A glutamate near the end of a helix stands out on an arginine-rich surface of ribosome-binding factor A from Gammaproteobacteria, the target of this nanobody series. All structures and binding effects described here come from computation, and none has been measured in a laboratory.

Target sequence: MPREFTRSDRVSDAIQRLLGQLIPQEIRDPRVGMVNINGVTVTRDMAYAKVYVTFVGMQDEQASLDAAAVLNKASGFLRTFLAKELSMRTVPKLQFIYDKSAIRGQELSFLIDRAIAEDREHHQDEDDLESGDDEAGNK

Starting nanobody: EVQLVESGGGLVQPGGSLTLSCAASGFTFSSYAMAWYRQAPGKKRELVAYIGIRGRLSYMKSVKGRFTISRDNAKNSVYLQMNSLRAEDTAVYYCAADNFATDEFYWGQGTLVTVSS

Residues are numbered sequentially along each chain, without an antibody numbering scheme. The glutamate is target E85, which faces the nanobody's CDR2 loop along with target R17, L18 and Q21. CDR3 gathers around target R10, and framework residues cover target F5. Each candidate carries substitutions in the baseline, meaning the best design so far, and is compared with it.

## Candidate 1: two CDR2 arginines

Together, R54T and R56I are predicted to boost binding greatly. Binder T54 trades a hydrogen bond to the target's K84 backbone for one to target E85. Binder I56 gives up arginine's salt bridge and hydrogen bonds but adds packing against target L22. Less positive charge near a basic surface may help, though neither substitution is tested alone. This becomes the baseline.

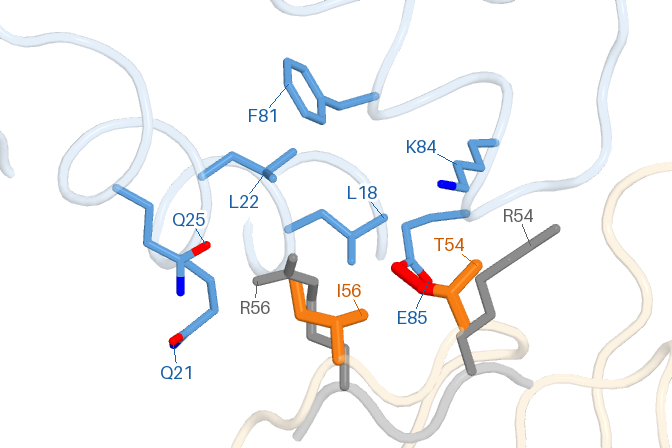
R56I and R54T, with old side chains in gray and new ones in orange, beside target L18, L22, K84 and E85 in blue. These views use one predicted model apiece and draw its polar contacts as dashes; the discussion ignores those that don't recur across predictions.

## Candidate 2: changes in two loops

The combination G52S, T54L, I56R and F105E is predicted to diminish binding. Binder L54 cannot keep threonine's hydrogen bond to target E85, and E105 loses the ring's packing on target F5. The pose shifts, and new polar contacts to target E85, Q25 and R10 apparently fail to compensate. The baseline stays.

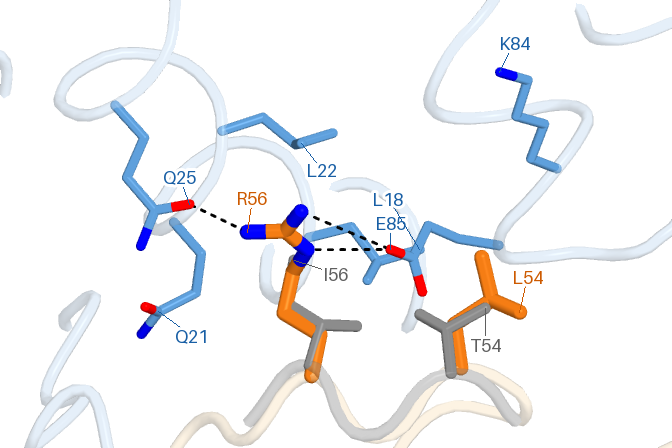
I56R and T54L near target Q25, K84 and E85, with the old binder laid onto the new pose.

## Candidate 3: a larger ring at 100

F100W is predicted to diminish binding severely. Binder F100 nestles among target R10, V11, A14 and L86, whereas the tryptophan variant cannot be placed reliably on the target. The larger ring probably does not fit this mostly nonpolar patch. Phenylalanine is kept.

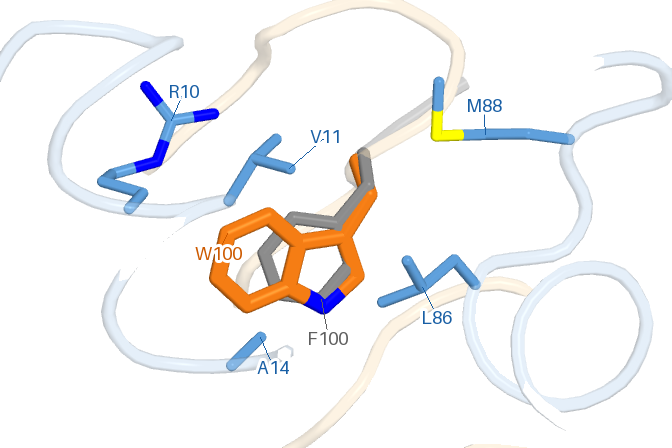
F100W laid onto the earlier design's pose, among target R10, V11, A14, L86 and M88.

## Candidate 4: glycine at 58

On its own, S58G is predicted to boost binding. Serine rests against target R17, while glycine only grazes it. The pose shifts: binder L47 gains a backbone hydrogen bond to target R17 and contact with target D13, although some packing is lost elsewhere. Removing the side chain may let the framework settle against the helix. G58 joins the baseline.

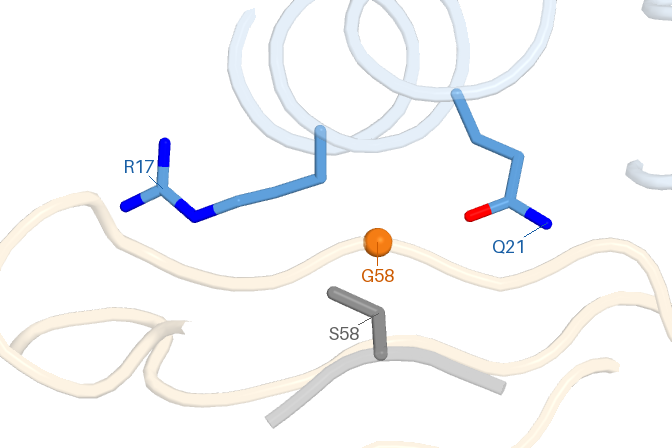
S58G beside target R17 and Q21.

## Candidate 5: two CDR2 glycines

Pairing G52Y with G55D is predicted to diminish binding. Binder Y52 reaches target A14, L18 and E85, but position 55 loses its backbone hydrogen bond to that glutamate and places a like charge nearby. The pose also shifts, breaking binder L47's hydrogen bond to target R17. Both glycines stay.

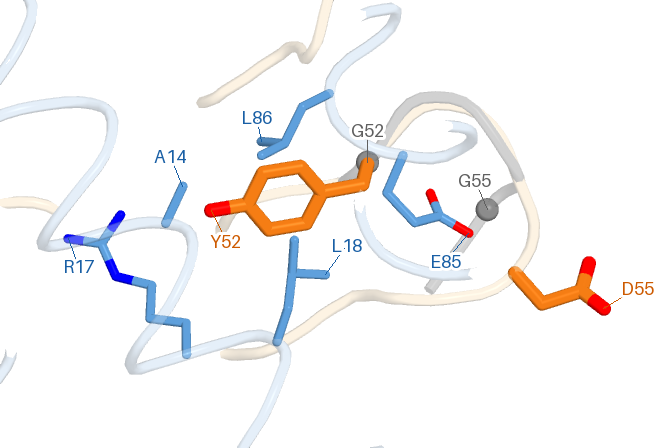
G52Y and G55D near target A14, L18 and E85, with the old binder laid onto the new pose.

## Candidate 6: positions 57 and 58

With L57P and G58S, binding is predicted to diminish sharply. The original residues only brush the helix around target R17 and L18, and the variant has no dependable pose to inspect. Proline may distort the backbone, adding to the expected cost of restoring serine. Neither is carried forward.

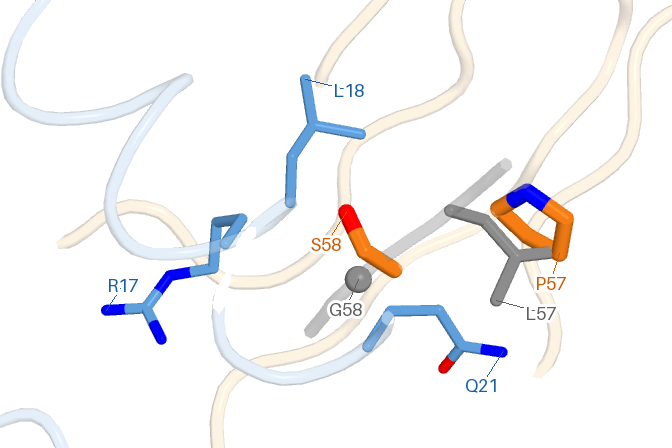
G58S and L57P beside target R17, L18 and Q21.

## Candidate 7: positions 56 and 57

I56F with L57T is predicted to boost binding. Where isoleucine touches target L22 and E85, the ring also reaches target L18, Q21, Q25 and F81. Position 57 stays at the margin of the interface. Broader packing across the two helices is a plausible cause, although the substitutions are not separated. Both enter the baseline.

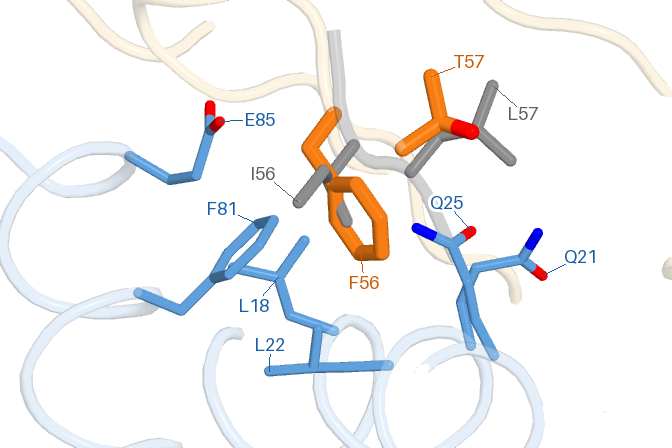
I56F and L57T with target L18, Q21, L22, Q25, F81 and E85.

## Candidate 8: proline at 53

The single substitution I53P is predicted to diminish binding. Binder I53 hydrogen-bonds through its backbone to target E85 and lies against target S87, and proline loses these interactions. Its nitrogen has no hydrogen to donate, which likely contributes to the cost. Isoleucine remains.

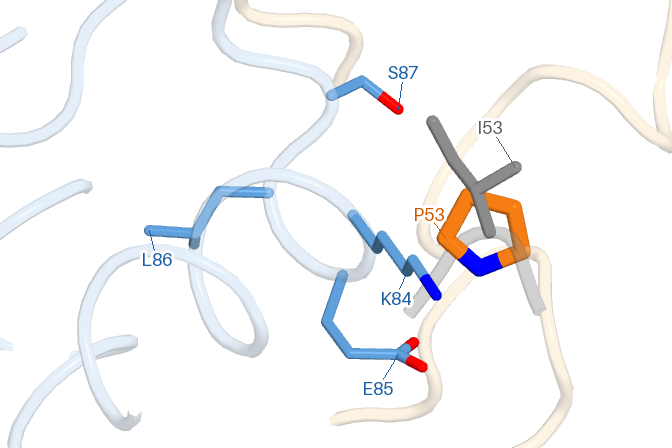
I53P beside target K84, E85, L86 and S87.

## Candidate 9: tyrosines to glutamates

Introducing Y50E and Y59E is predicted to diminish binding greatly. Binder Y50 covers target A14, L18 and L86, and E50 exchanges that packing for a salt bridge to target R17. Binder E59 finds no lasting partner, and the pose moves. A charge pair seems a poor replacement for covering nonpolar surface. The baseline keeps both tyrosines.

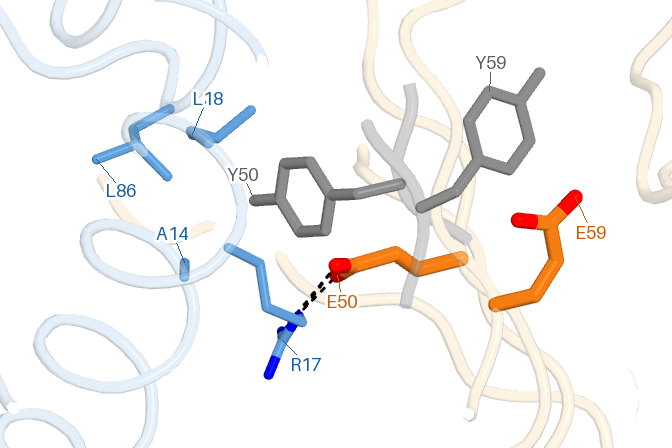
Y50E and Y59E with target A14, R17, L18 and L86.

## Candidate 10: phenylalanines to charged residues

F56R and F105E are predicted to leave binding about the same. Binder R56 still lies against target L22 and F81 and adds salt bridges to target E26 and E85. Binder E105 leaves target F5 but pairs with target R10. The new charge pairs may offset the lost packing. The baseline is unchanged.

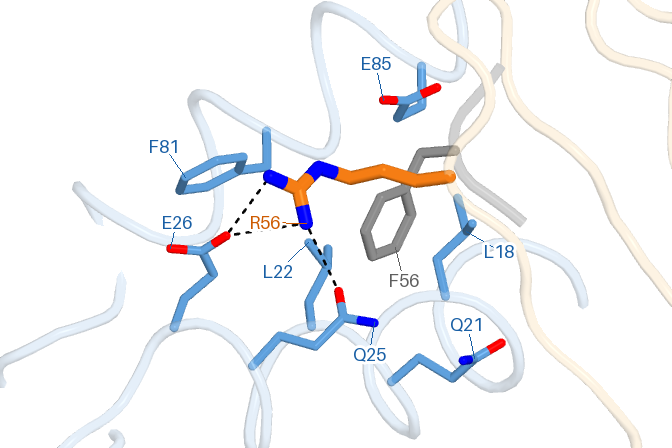
F56R among target L22, Q25, E26, F81 and E85.

## Candidate 11: positions 58 and 101

G58N combined with A101S is predicted to diminish binding steeply. Binder N58 makes hydrogen bonds to target R17 and Q21, but binder L47 loses the contacts it gained with glycine at 58. Position 101 also loses its backbone hydrogen bond to target S87. Either substitution could be responsible, and neither is kept.

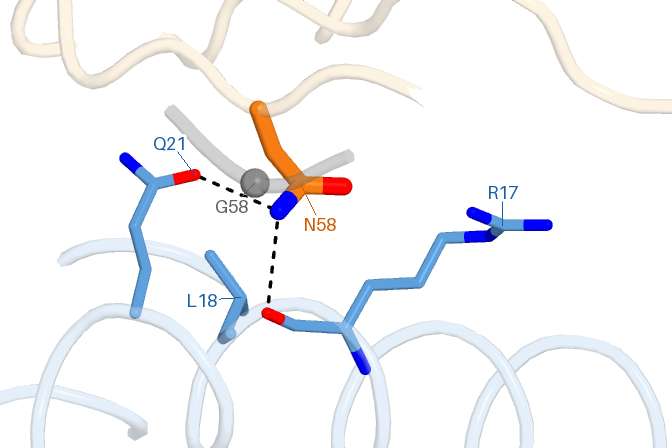
G58N beside target R17, L18 and Q21.

## Candidate 12: all three loops

The set A33G, F56T, G58A and F105Y is predicted to diminish binding strongly. Of the ring's partners, binder T56 keeps only target E85, while A58 puts a methyl group against target R17 and L18. These look the likelier causes, since position 33 has little contact to lose and Y105 preserves the earlier packing. The baseline stands.

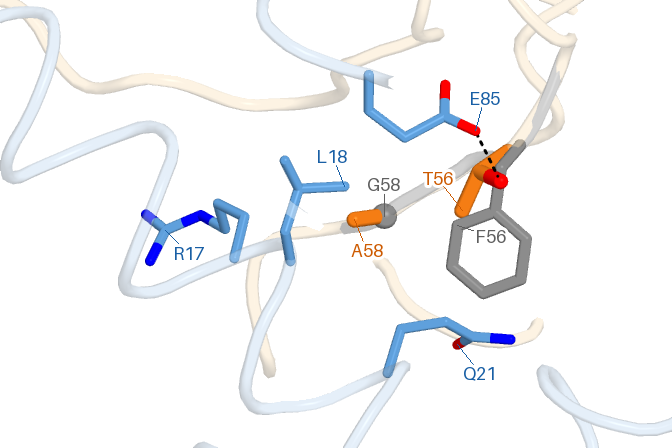
F56T and G58A near target R17, L18, Q21 and E85, with the old binder laid onto the new pose.

## Candidate 13: CDR2 and position 99

Y50M, T54R, T57E and N99Q are jointly predicted to boost binding. Binder M50 keeps target A14 and L18 covered and exchanges target L86 for R17. Binder R54 loses threonine's side-chain hydrogen bond, while positions 57 and 99 remain peripheral. Elsewhere, binder G55 regains its bond to target E85, and F100 its contact with target A14. Flexible methionine may ease the fit, but no single substitution can take the credit. All four pass into the baseline.

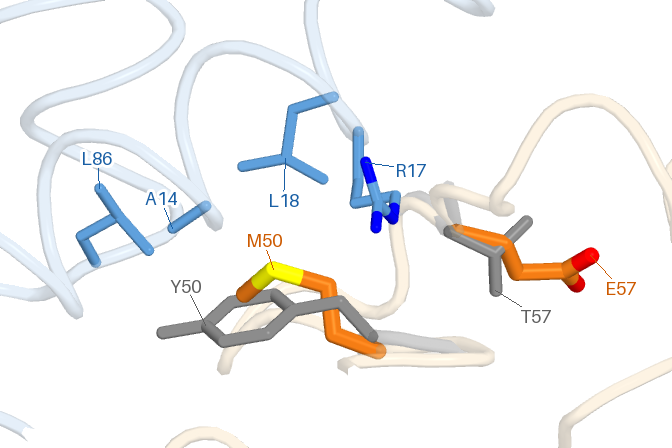
Y50M and T57E with target A14, R17, L18 and L86.

## Candidate 14: serine at 52

Predicted binding is essentially unchanged by G52S. Unlike glycine, serine hydrogen-bonds to target E85, but binder I53 and R54 each lose a backbone bond to that residue. The exchange appears to be even, so G52 stays.

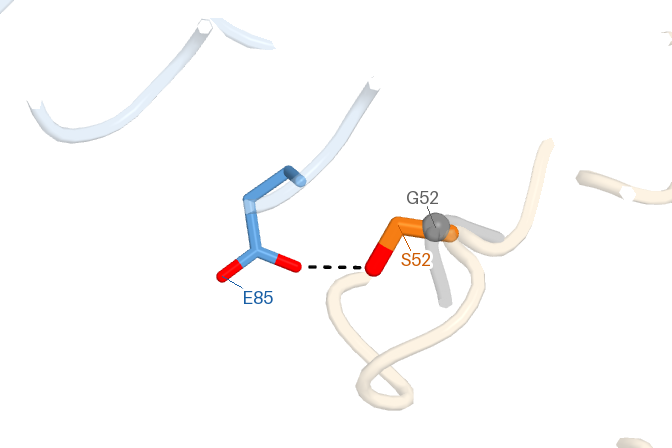
G52S beside target E85.

## Candidate 15: larger side chains

Taken together, G52N, G58Y, D98E and A101Y are predicted to diminish binding. Binder N52 and Y58 hydrogen-bond to target E85, E98 keeps the salt bridge to target R10, and Y101 reaches target R89. However, binder M50 loses target A14 and L18, suggesting that the added bulk disturbs existing packing. None is adopted.

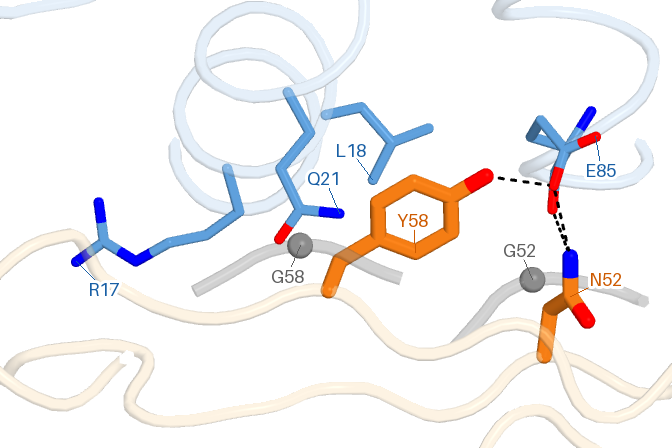
G58Y and G52N with target R17, L18, Q21 and E85.

## Candidate 16: positions 58 and 105

G58S plus F105E is predicted to diminish binding greatly. Serine presses on target R17 and L18, which glycine only skims. Binder E105 forms salt bridges to target R3 and R10 but abandons target F5. Candidate 4 points to serine as part of the cost, while the glutamate's share is uncertain. The baseline holds.

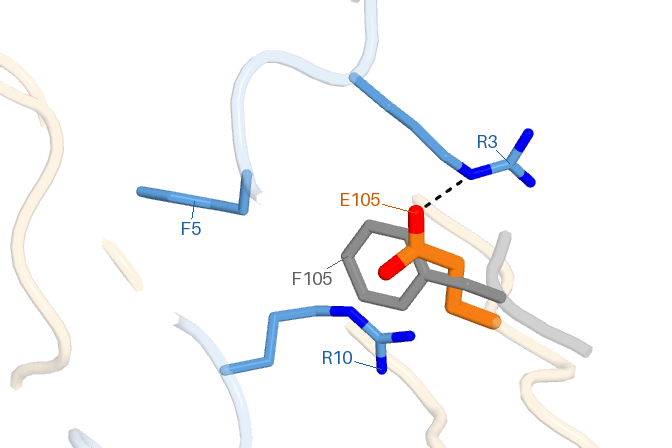
F105E near target R3, F5 and R10.

## Candidate 17: positions 57 to 59 and 103

With E57K, G58W, Y59W and D103E, binding is predicted to diminish severely. Binder W58 lies against target R17 and Q21, and binder L47 again loses its hydrogen bond to that arginine. Binder E103 pairs with target R3 in place of R10. Crowding at 58 would fit the earlier variants, though it is not isolated here. These substitutions are dropped.

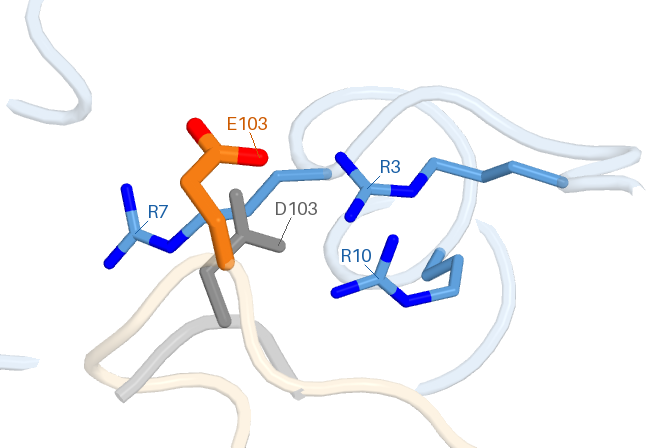
D103E near target R3, R7 and R10.

## The resulting design

Candidate 13 is the best of the series and is predicted to bind far better than the start, with a confidently modelled interface. It carries Y50M, R56F, L57E, S58G and N99Q, and position 54 has returned to arginine.

Final nanobody: EVQLVESGGGLVQPGGSLTLSCAASGFTFSSYAMAWYRQAPGKKRELVAMIGIRGFEGYMKSVKGRFTISRDNAKNSVYLQMNSLRAEDTAVYYCAADQFATDEFYWGQGTLVTVSS

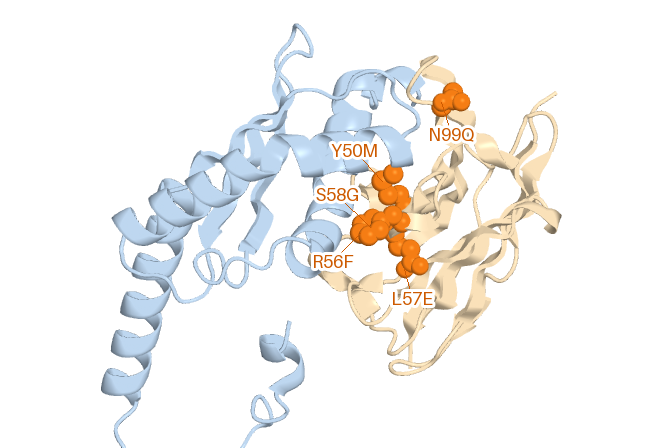
The whole final complex, with the target in pale blue, the binder in pale orange and side chains that differ from the start as orange spheres.

## What this target wants

In CDR3, the predictions favor F100 against target V11, A14, L86 and M88, with binder D98 and D103 paired to target R10. Binder F105 joins framework Y37, R45 and W107 around target F5.

In CDR2, they favor a backbone that can hydrogen-bond to target E85 from positions 53 to 56, and a largely nonpolar residue at 50 over target A14 and L18. Position 56 suits a side chain large enough to reach target L22 and F81: phenylalanine does so, and arginine fares similarly when accompanied by F105E. Position 58 does best as glycine, probably because it leaves room beside target R17, while 52 accepts glycine or serine.

The predictions argue against tryptophan at 100, proline at 53 and added side chains at 58. Less directly, they also disfavor glutamate at 50, proline at 57 and bulk at 52. On this surface, extra hydrogen bonds and salt bridges generally bring no predicted gain when they displace nonpolar packing or existing backbone bonds.